User: The target is ribosomal RNA large subunit methyltransferase E from Jannaschia sp.: MVKKTSGRGQRDLKVKVKTARGRKLSSTRWLERQLNDPYVAAARRDGYRGRAAYKIIDLDDKYRFLVPGARVVDLGCAPGGWCQVAVKRVNALGEKSGKAVGRIIGLDLQEMEPIAGCELHQLDFMEDDADLKVKDWLGGRADVVMSDMAASASGHKQTDHMRIMALCEAAAELAFDVLEPGGTFVAKVLAGGAEGTLQRLLKQRFKKVANVKPGASRADSSEKFVVATGFRGRDEA

The starting nanobody, numbered sequentially along its chain, is: QLQLVESGGGLVQAGGSMRLSCAASRNIDDLYMGWHRQAPGKQRELVAKIYDRSTEYADSVKGRFTISRDNTKNTVYLQMNSLKVEDTAVYYCAAKPTGGVWDYWGQGTQVTVSS

The predicted pose of the binder on its target:
Amino acid sequence: MVKKTSGRGQRDLKVKVKTARGRKLSSTRWLERQLNDPYVAAARRDGYRGRAAYKIIDLDDKYRFLVPGARVVDLGCAPGGWCQVAVKRVNALGEKSGKAVGRIIGLDLQEMEPIAGCELHQLDFMEDDADLKVKDWLGGRADVVMSDMAASASGHKQTDHMRIMALCEAAAELAFDVLEPGGTFVAKVLAGGAEGTLQRLLKQRFKKVANVKPGASRADSSEKFVVATGFRGRDEA
Amino acid sequence: QLQLVESGGGLVQAGGSMRLSCAASRNIDDLYMGWHRQAPGKQRELVAKIYDRSTEYADSVKGRFTISRDNTKNTVYLQMNSLKVEDTAVYYCAAKPTGGVWDYWGQGTQVTVSS
């Protein structure tokens, strides 16, 4: 029976397989799950670069942050599924006549195939001047900073949790530097105990912070997303 | 659905002060609010904007103008001090939703600074 589940939608992380070809039973089950995944099938039909596209669709359907004219930064964007969704929703190609035209900057360490309507850059967003480059490319501040980054899975829940939380914290720091007041930050987190510090930091800097597991996430995944809206901006009187 | 009505404009001598008000027809707590101005023959420019407690000003008015808001009255203010002849313009109150563009505009109020 094919299970309709939400799953991991970020760039293909190499999941450590406990046994390789010599214990074919687990690899056969993995292959069957991939072949029968309705989100993988939907991504192929819809032209998305992976099932991760449906995660941002779920989040945006609920929180409505990808609007025509929005200026968007996608951190760790490869292979580009979230960018593909954003192109349509922010009107980056100008196809929605009479609506504002948005902009999308995608950053990744990996080389990526081009996406019409996106400005893709091979860049480490943790470099000291990343915020200046992003603002220069956007022509101002961002309305949305979003990240579906993941670390290579180690198979140890606490180690993977800490790696993801470190990436999310770095993404949040960049967001504090580039977001327009009122803007939105969206990032992947894993459940595991360290997310409380991030939650408190985000609540200081944003009017509202929610934790969401999108319908497109796989049931066997501990991934969640933080959605922080209403960026307070700088602390001036 | 959102209406913005400016008031407080008029004639003032250079060096003087004036306060503009913008009354909103509904709650503005979650909106970016701003003042723009358009001088004769020039393009409209942002003068000041405010979201929550975050304020920003055009370089030409920094230190002279102060934007503020009273959410209990759904009103935004622009206090203009040390006025110069080049501040002469129609001043517009505007609002934008988060992530969007300036979609809501008032009718404007004329400010004239005489030498």
């Amino acid at each position: 029976m094919v299970k309709k589940t939400s799953g991991r939608g970020q760039r293909d992380l190499k999941v450590k397989v406990k046994t390789a070809r010599g214990r074919k039973l687990s690899s056969t089950r993995w292959l069957e799950r991939q072949l029968n995944d309705p989100y993988v099938a939907a991504a192929r039909r819809d032209g998305y670069r992976g099932r991760a596209a449906y995660k941002i669709i779920d989040l945006d359907d609920k929180y409505r942050f990808l609007v025509p004219g929005a200026r968007v930064v996608d951190l760790g964007c490869a292979p580009g599924g979230w960018c593909q969704v954003a192109v349509k929703r922010v009107n980056a190609l100008g196809e929605k006549s009479g609506k504002a035209v948005g902009r999308i900057i995608g950053l990744d360490l990996q080389e990526m195939e081009p996406i019409a309507g996106c400005e893709l850059h091979q860049l480490d967003f943790m470099e000291d001047d990343a915020d200046l480059k992003v603002k220069d490319w956007l022509g101002g501040r961002a309305d949305v900073v979003m990240s579906d980054m993941a670390a290579s899975a180690s198979g140890h829940k606490q180690t993977d949790h800490m790696r993801i939380m470190a990436l999310c914290e770095a993404a949040a720091e960049l967001a504090f530097d580039v977001l327009e007041p009122g803007g939105t930050f969206v990032a992947k987190v894993l459940a595991g105990g360290a997310e409380g510090t991030l939650q408190r930091l985000l609540k200081q800097r944003f009017k509202k912070v929610a934790n969401v597991k999108p319908g497109a996430s796989r049931a066997d995944s501990s991934e969640k997303f933080v959605v922080a809206t209403g960026f307070r901006g700088r602390d001036e009187a | 659905q959102l209406q913005l009505v400016e008031s407080g404009g008029g004639l003032v001598q250079a060096g003087g002060s004036m306060r503009l008000s913008c009354a909103a027809s509904r709650n503005i707590d979650d909106l970016y609010m701003g003042w723009h101005r358009q001088a004769p023959g020039k393009q409209r420019e942002l003068v000041a904007k405010i979201y929550d407690r975050s304020t920003e000003y055009a370089d030409s008015v920094k230190g002279r103008f102060t934007i503020s808001r009273d959410n209990t009255k759904n009103t935004v203010y622009l206090q203009m001090n040390s006025l110069k002849v080049e501040d002469t313009a129609v001043y517009y109150c505007a609002a934008k939703p988060t992530g969007g563009v300036w979609d809501y505009w008032g009718q404007g109020t004329q400010v004239t600074v005489s030498s």

All structures and effects on binding here are computed, not measured. What does changing the binder's tyrosine 51 to histidine do?

Reply: Predicted binding is greatly reduced. Tyr51, in CDR2, rests against the target's Pro181, Gly182, Lys207 and Gly230. The smaller, more polar histidine may fill that patch poorly, though this candidate cannot be placed reliably on the target.

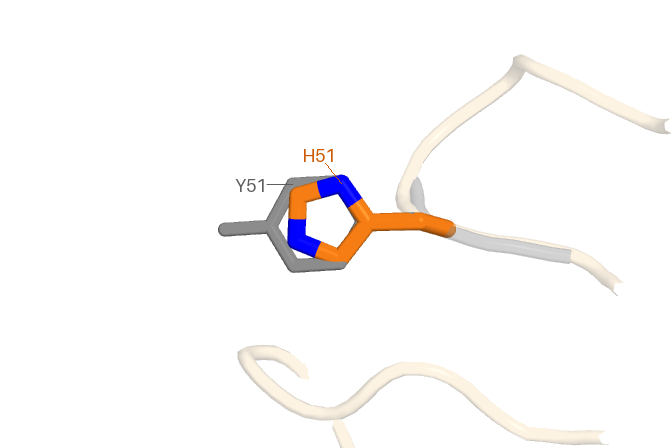
Tyrosine 51 to histidine, with the old binder laid onto the new pose, the old side chain gray and the new orange; target residues, otherwise blue, are too distant to draw. In every panel, a dashed line is a polar contact in that particular model; a bond that most other predictions lack is treated as absent in the text.

User: What about arginine 53 to glycine?

Reply: This candidate is predicted to bind worse, and its pose is uncertain. Arg53 in CDR2 only grazes the target's Glu236, so contacts explain little. Glycine may make the loop too flexible.

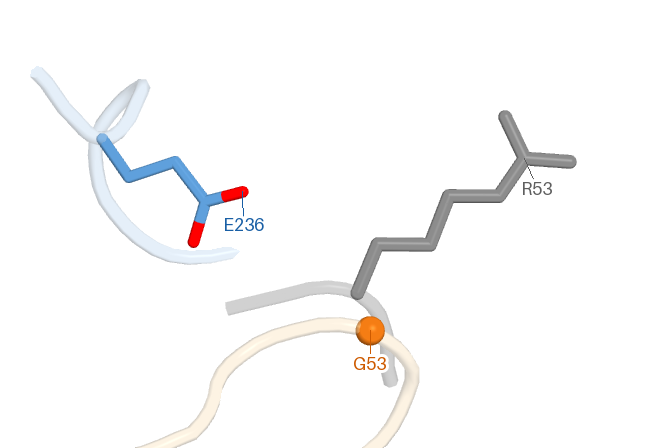
Arginine 53 to glycine, with the target's Glu236.

User: And aspartate 30 to glutamine, in CDR1?

Reply: Predicted binding is essentially unchanged. Asp30 forms a salt bridge with the target's Lys207, which neutral glutamine hardly reaches. The binder's Asp29 takes over that pairing, perhaps compensating, while its Asp52 loses a bridge to the target's Arg232.

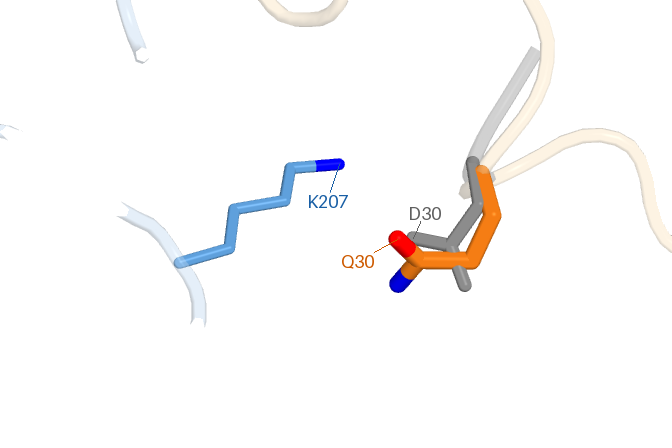
Aspartate 30 to glutamine, with the target's Lys207.

User: How does glutamate 56 to aspartate fare?

Reply: It is predicted to bind about as well. Glu56 in CDR2 pairs with the target's Arg141 but lies near its like-charged Glu180. The shorter aspartate leaves both, so attraction and repulsion may disappear together. Elsewhere, the binder's Arg53 and Thr55 gain hydrogen bonds to the backbone of target Ala237, and its Asp30 loses the bridge to Lys207.

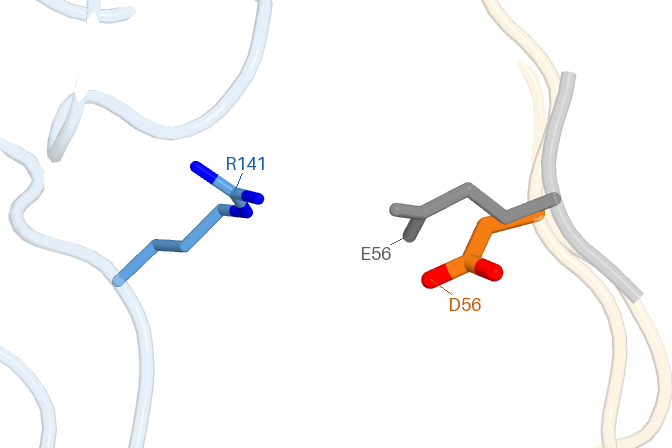
Glutamate 56 to aspartate, with the target's Arg141.

User: What happens with glycine 99 to arginine, in CDR3?

Reply: Predicted binding stays about level, so the starting design remains the parent sequence. Gly99 skims the target's Val67, Ala70 and Asp143, whereas arginine lies against Val67 and Asp143 and hydrogen bonds to the latter's backbone. Meanwhile the binder's Tyr32 shifts its hydrogen bond from target Glu180 to the Pro181 backbone, and binder Asp29 and Asp52 replace Asp30 as partners of Lys207. Gains and losses may cancel.

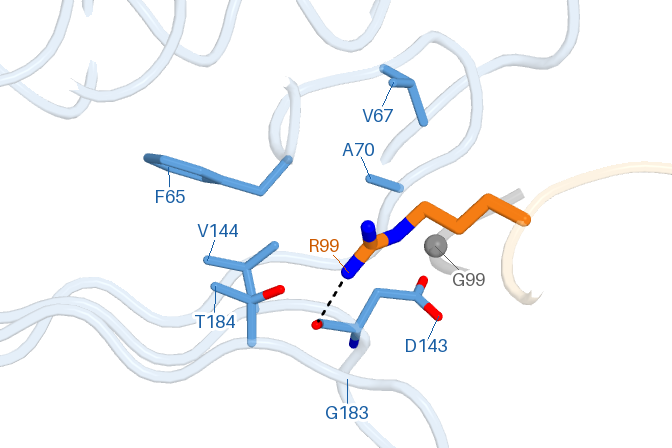
Glycine 99 to arginine, with target residues including Val67, Ala70 and Asp143.

User: And proline 97 to glutamate?

Reply: This candidate is predicted to bind more tightly and becomes the parent sequence. Neither residue at this CDR3 position keeps a steady hold on the target, so the contacts do not explain the gain. Removing proline's backbone constraint might let the loop settle differently.

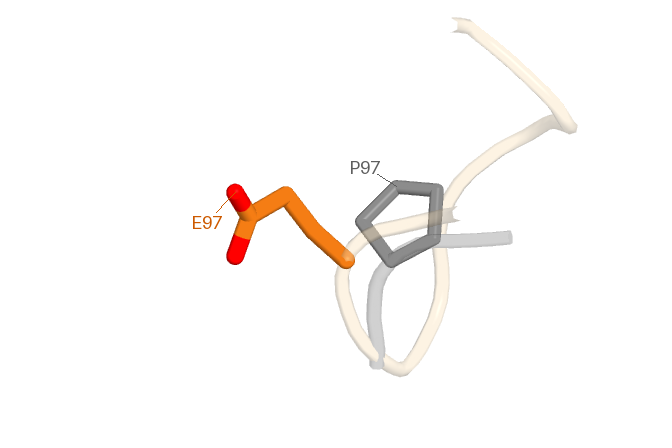
Proline 97 to glutamate, with no target residue near enough to draw.

User: What about tyrosine 32 to histidine, lysine 49 to asparagine and threonine 98 to asparagine together?

Reply: Predicted binding is reduced. In CDR1, His32 still lies against the target's Glu180 and Pro181, but hydrogen bonds to the Pro181 backbone instead of Glu180. In CDR2, short, neutral Asn49 cannot reproduce lysine's salt bridge to Glu180. In CDR3, Asn98 stays against target Gly182 but lacks threonine's hydrogen bond to its backbone. The binder's Lys96 also approaches the like-charged target Arg71. The lost salt bridge is a plausible cause, but no replacement is isolated.

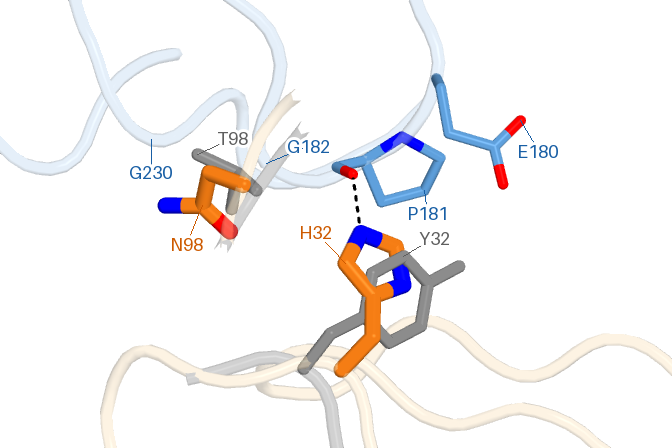
Tyrosine 32 to histidine and threonine 98 to asparagine, with the target's Glu180, Pro181, Gly182 and Gly230.

User: How about aspartate 30 to glutamine, lysine 49 to tyrosine and tyrosine 51 to tryptophan?

Reply: The combination is predicted to bind more weakly. In this parent sequence, Asp30 pairs with target Lys208, Lys49 pairs with target Glu180, and Tyr51 covers the patch around Pro181. The candidate has no dependable pose, so its contacts are unknown. Removing the charges or enlarging the ring could each contribute.

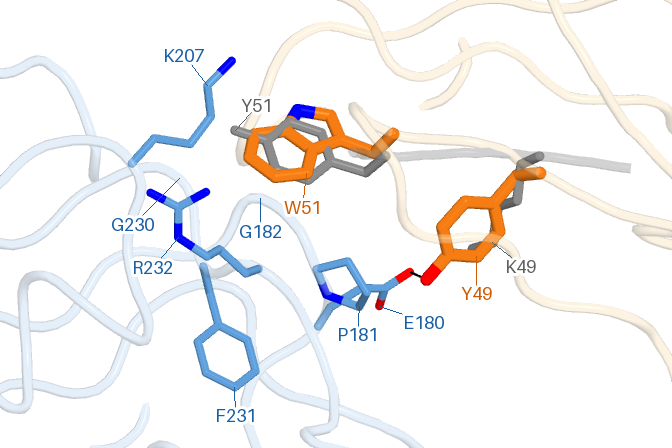
Tyrosine 51 to tryptophan and lysine 49 to tyrosine, with target residues including Glu180, Pro181 and Lys207.

User: What does glycine 100 to phenylalanine do?

Reply: It is predicted to bind far worse. Gly100 in CDR3 just brushes the target's Val67. There may be no room for a large aromatic ring, although the new placement is too uncertain to establish a clash.

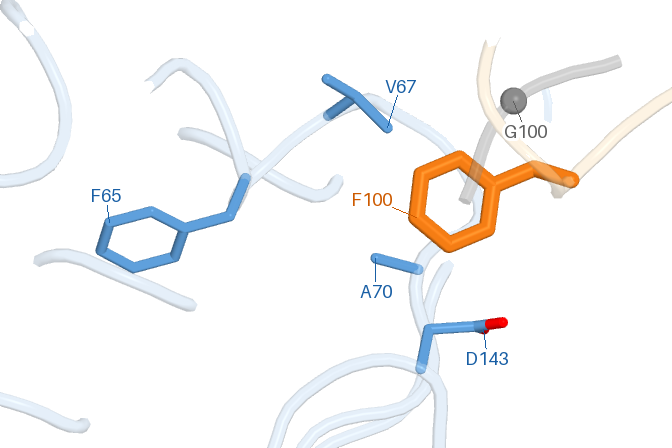
Glycine 100 to phenylalanine, with the target's Phe65, Val67, Ala70 and Asp143.

User: And glycine 100 to proline?

Reply: Predicted binding is improved, and Pro100 joins Glu97 in the parent sequence. Where glycine scarcely meets the target, proline sits against its Gly69, and the binder's Thr98 gains contact with target Val67. A compact ring may suit this target loop better than phenylalanine does, while also stiffening CDR3.

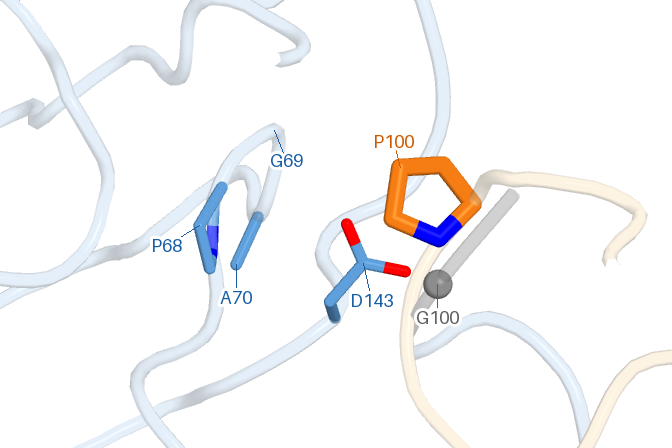
Glycine 100 to proline, with the old binder laid onto the new pose and the target's Pro68, Gly69, Ala70 and Asp143.

User: What about tyrosine 32 to threonine, glutamate 97 to asparagine and proline 100 to glycine?

Reply: Together they are predicted to make the nanobody bind worse. Thr32 gives up tyrosine's hold on target Glu180 and only grazes Pro181. Asn97 brushes target Val67, and Gly100 loses proline's contact with Gly69. The binder's Lys96 pairs with Glu180 but nears the positive Arg71, while its Asp30 and Thr98 let go of Lys208 and Val67, respectively. Undoing the favorable proline probably contributes, though the effects are not separated.

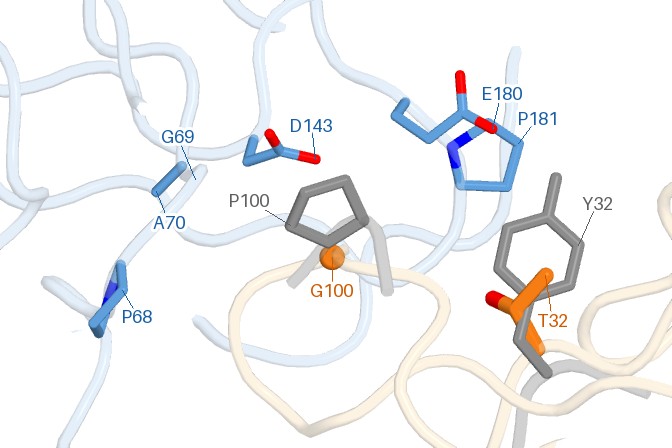
Tyrosine 32 to threonine and proline 100 to glycine, with target residues including Gly69, Asp143, Glu180 and Pro181.

User: How does arginine 53 to threonine fare?

Reply: This candidate is predicted to bind more weakly. Arg53 has no lasting target contact in the parent sequence, and threonine hardly reaches target Asp235. The binder's Ser54 gains hydrogen bonds to the backbones of target Arg232 and Arg234, and its Pro100 meets Ala70. However, the Asp30 bridge to Lys208 and the Thr98 contact with Val67 disappear, which may outweigh those gains.

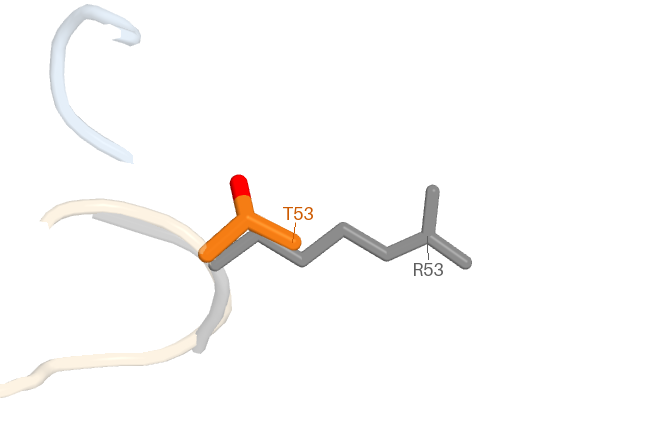
Arginine 53 to threonine, with no target residue near enough to draw.

User: And glutamate 97 to lysine?

Reply: Predicted binding is reduced. Neither side chain steadily engages the target, so the charge reversal presumably acts indirectly. Again the binder's Asp30 loses target Lys208, and its Thr98 loses target Val67.

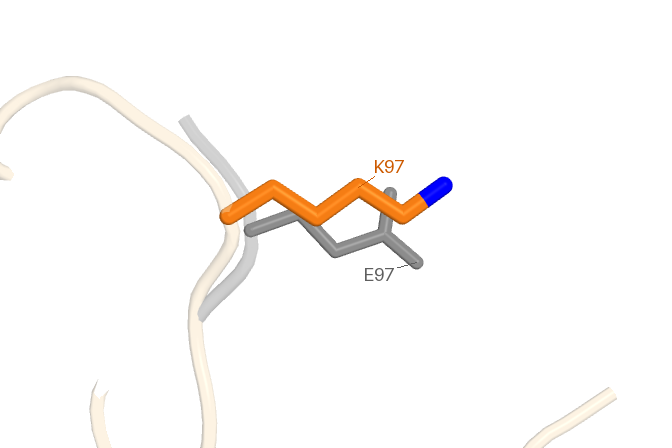
Glutamate 97 to lysine, with no target residue near enough to draw.

User: What about tyrosine 32 to threonine, arginine 53 to threonine and glutamate 97 to lysine?

Reply: This candidate is predicted to bind better and becomes the parent sequence. Thr32 trades tyrosine's hydrogen bond to target Glu180 and its ring packing for a faint touch on Pro181, while positions 53 and 97 remain without steady contacts. None of that explains the gain.

Thr53 and Lys97 are each unfavorable alone, and Thr32 never appears alone, so the credit belongs to the combination. Unlike those single replacements, it preserves the binder's Asp30 bridge to Lys208 and Thr98 contact with Val67.

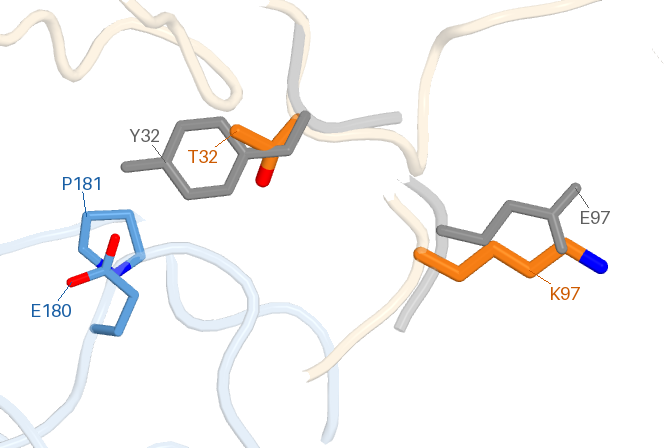
Tyrosine 32 to threonine and glutamate 97 to lysine, with the target's Glu180 and Pro181.

User: Which design is best overall?

Reply: The one carrying Thr32, Thr53, Lys97 and Pro100. It is predicted to bind far more tightly than the starting nanobody, with moderate confidence in the modelled interface. Its sequence is: QLQLVESGGGLVQAGGSMRLSCAASRNIDDLTMGWHRQAPGKQRELVAKIYDTSTEYADSVKGRFTISRDNTKNTVYLQMNSLKVEDTAVYYCAAKKTGPVWDYWGQGTQVTVSS

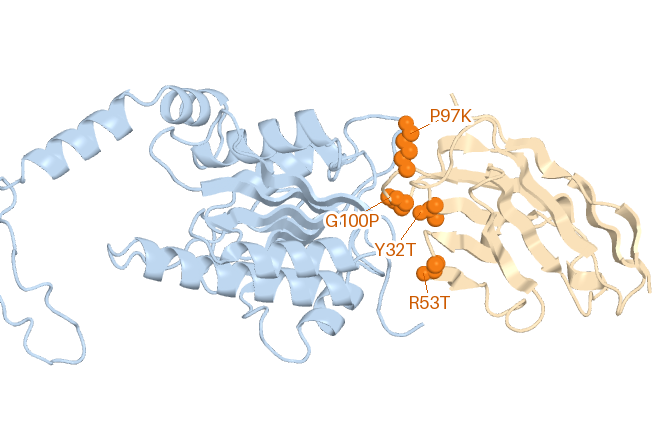
The final complex, with the target pale blue, the binder pale orange and side chains that differ from the start as orange spheres.

User: What does this target want from a binder?

Reply: The predictions favor a tyrosine at binder position 51, lying across the target's Pro181, Gly182, Lys207 and Gly230, with the small binder Ser54 also against Pro181. Complementary charges surround it: binder Lys49 meets target Glu180, Asp30 meets Lys208, and Asp52 meets Arg232, while binder Asp29 adds a backbone hydrogen bond with Lys207. Not every pairing appears essential, since the starting design tolerates Gln30 or Asp56.

In CDR3, the predictions favor compact residues, with Pro100 against target Gly69 and Thr98 against target Val67. Binder positions 32, 53 and 97 end up making little contact and are best judged together.

They disfavor histidine at 51, glycine at 53, bulky phenylalanine at 100, and Thr53 or Lys97 introduced singly. Both candidates lacking Lys49 are also predicted to bind worse, so keeping that positive charge is prudent, although its contribution is never isolated.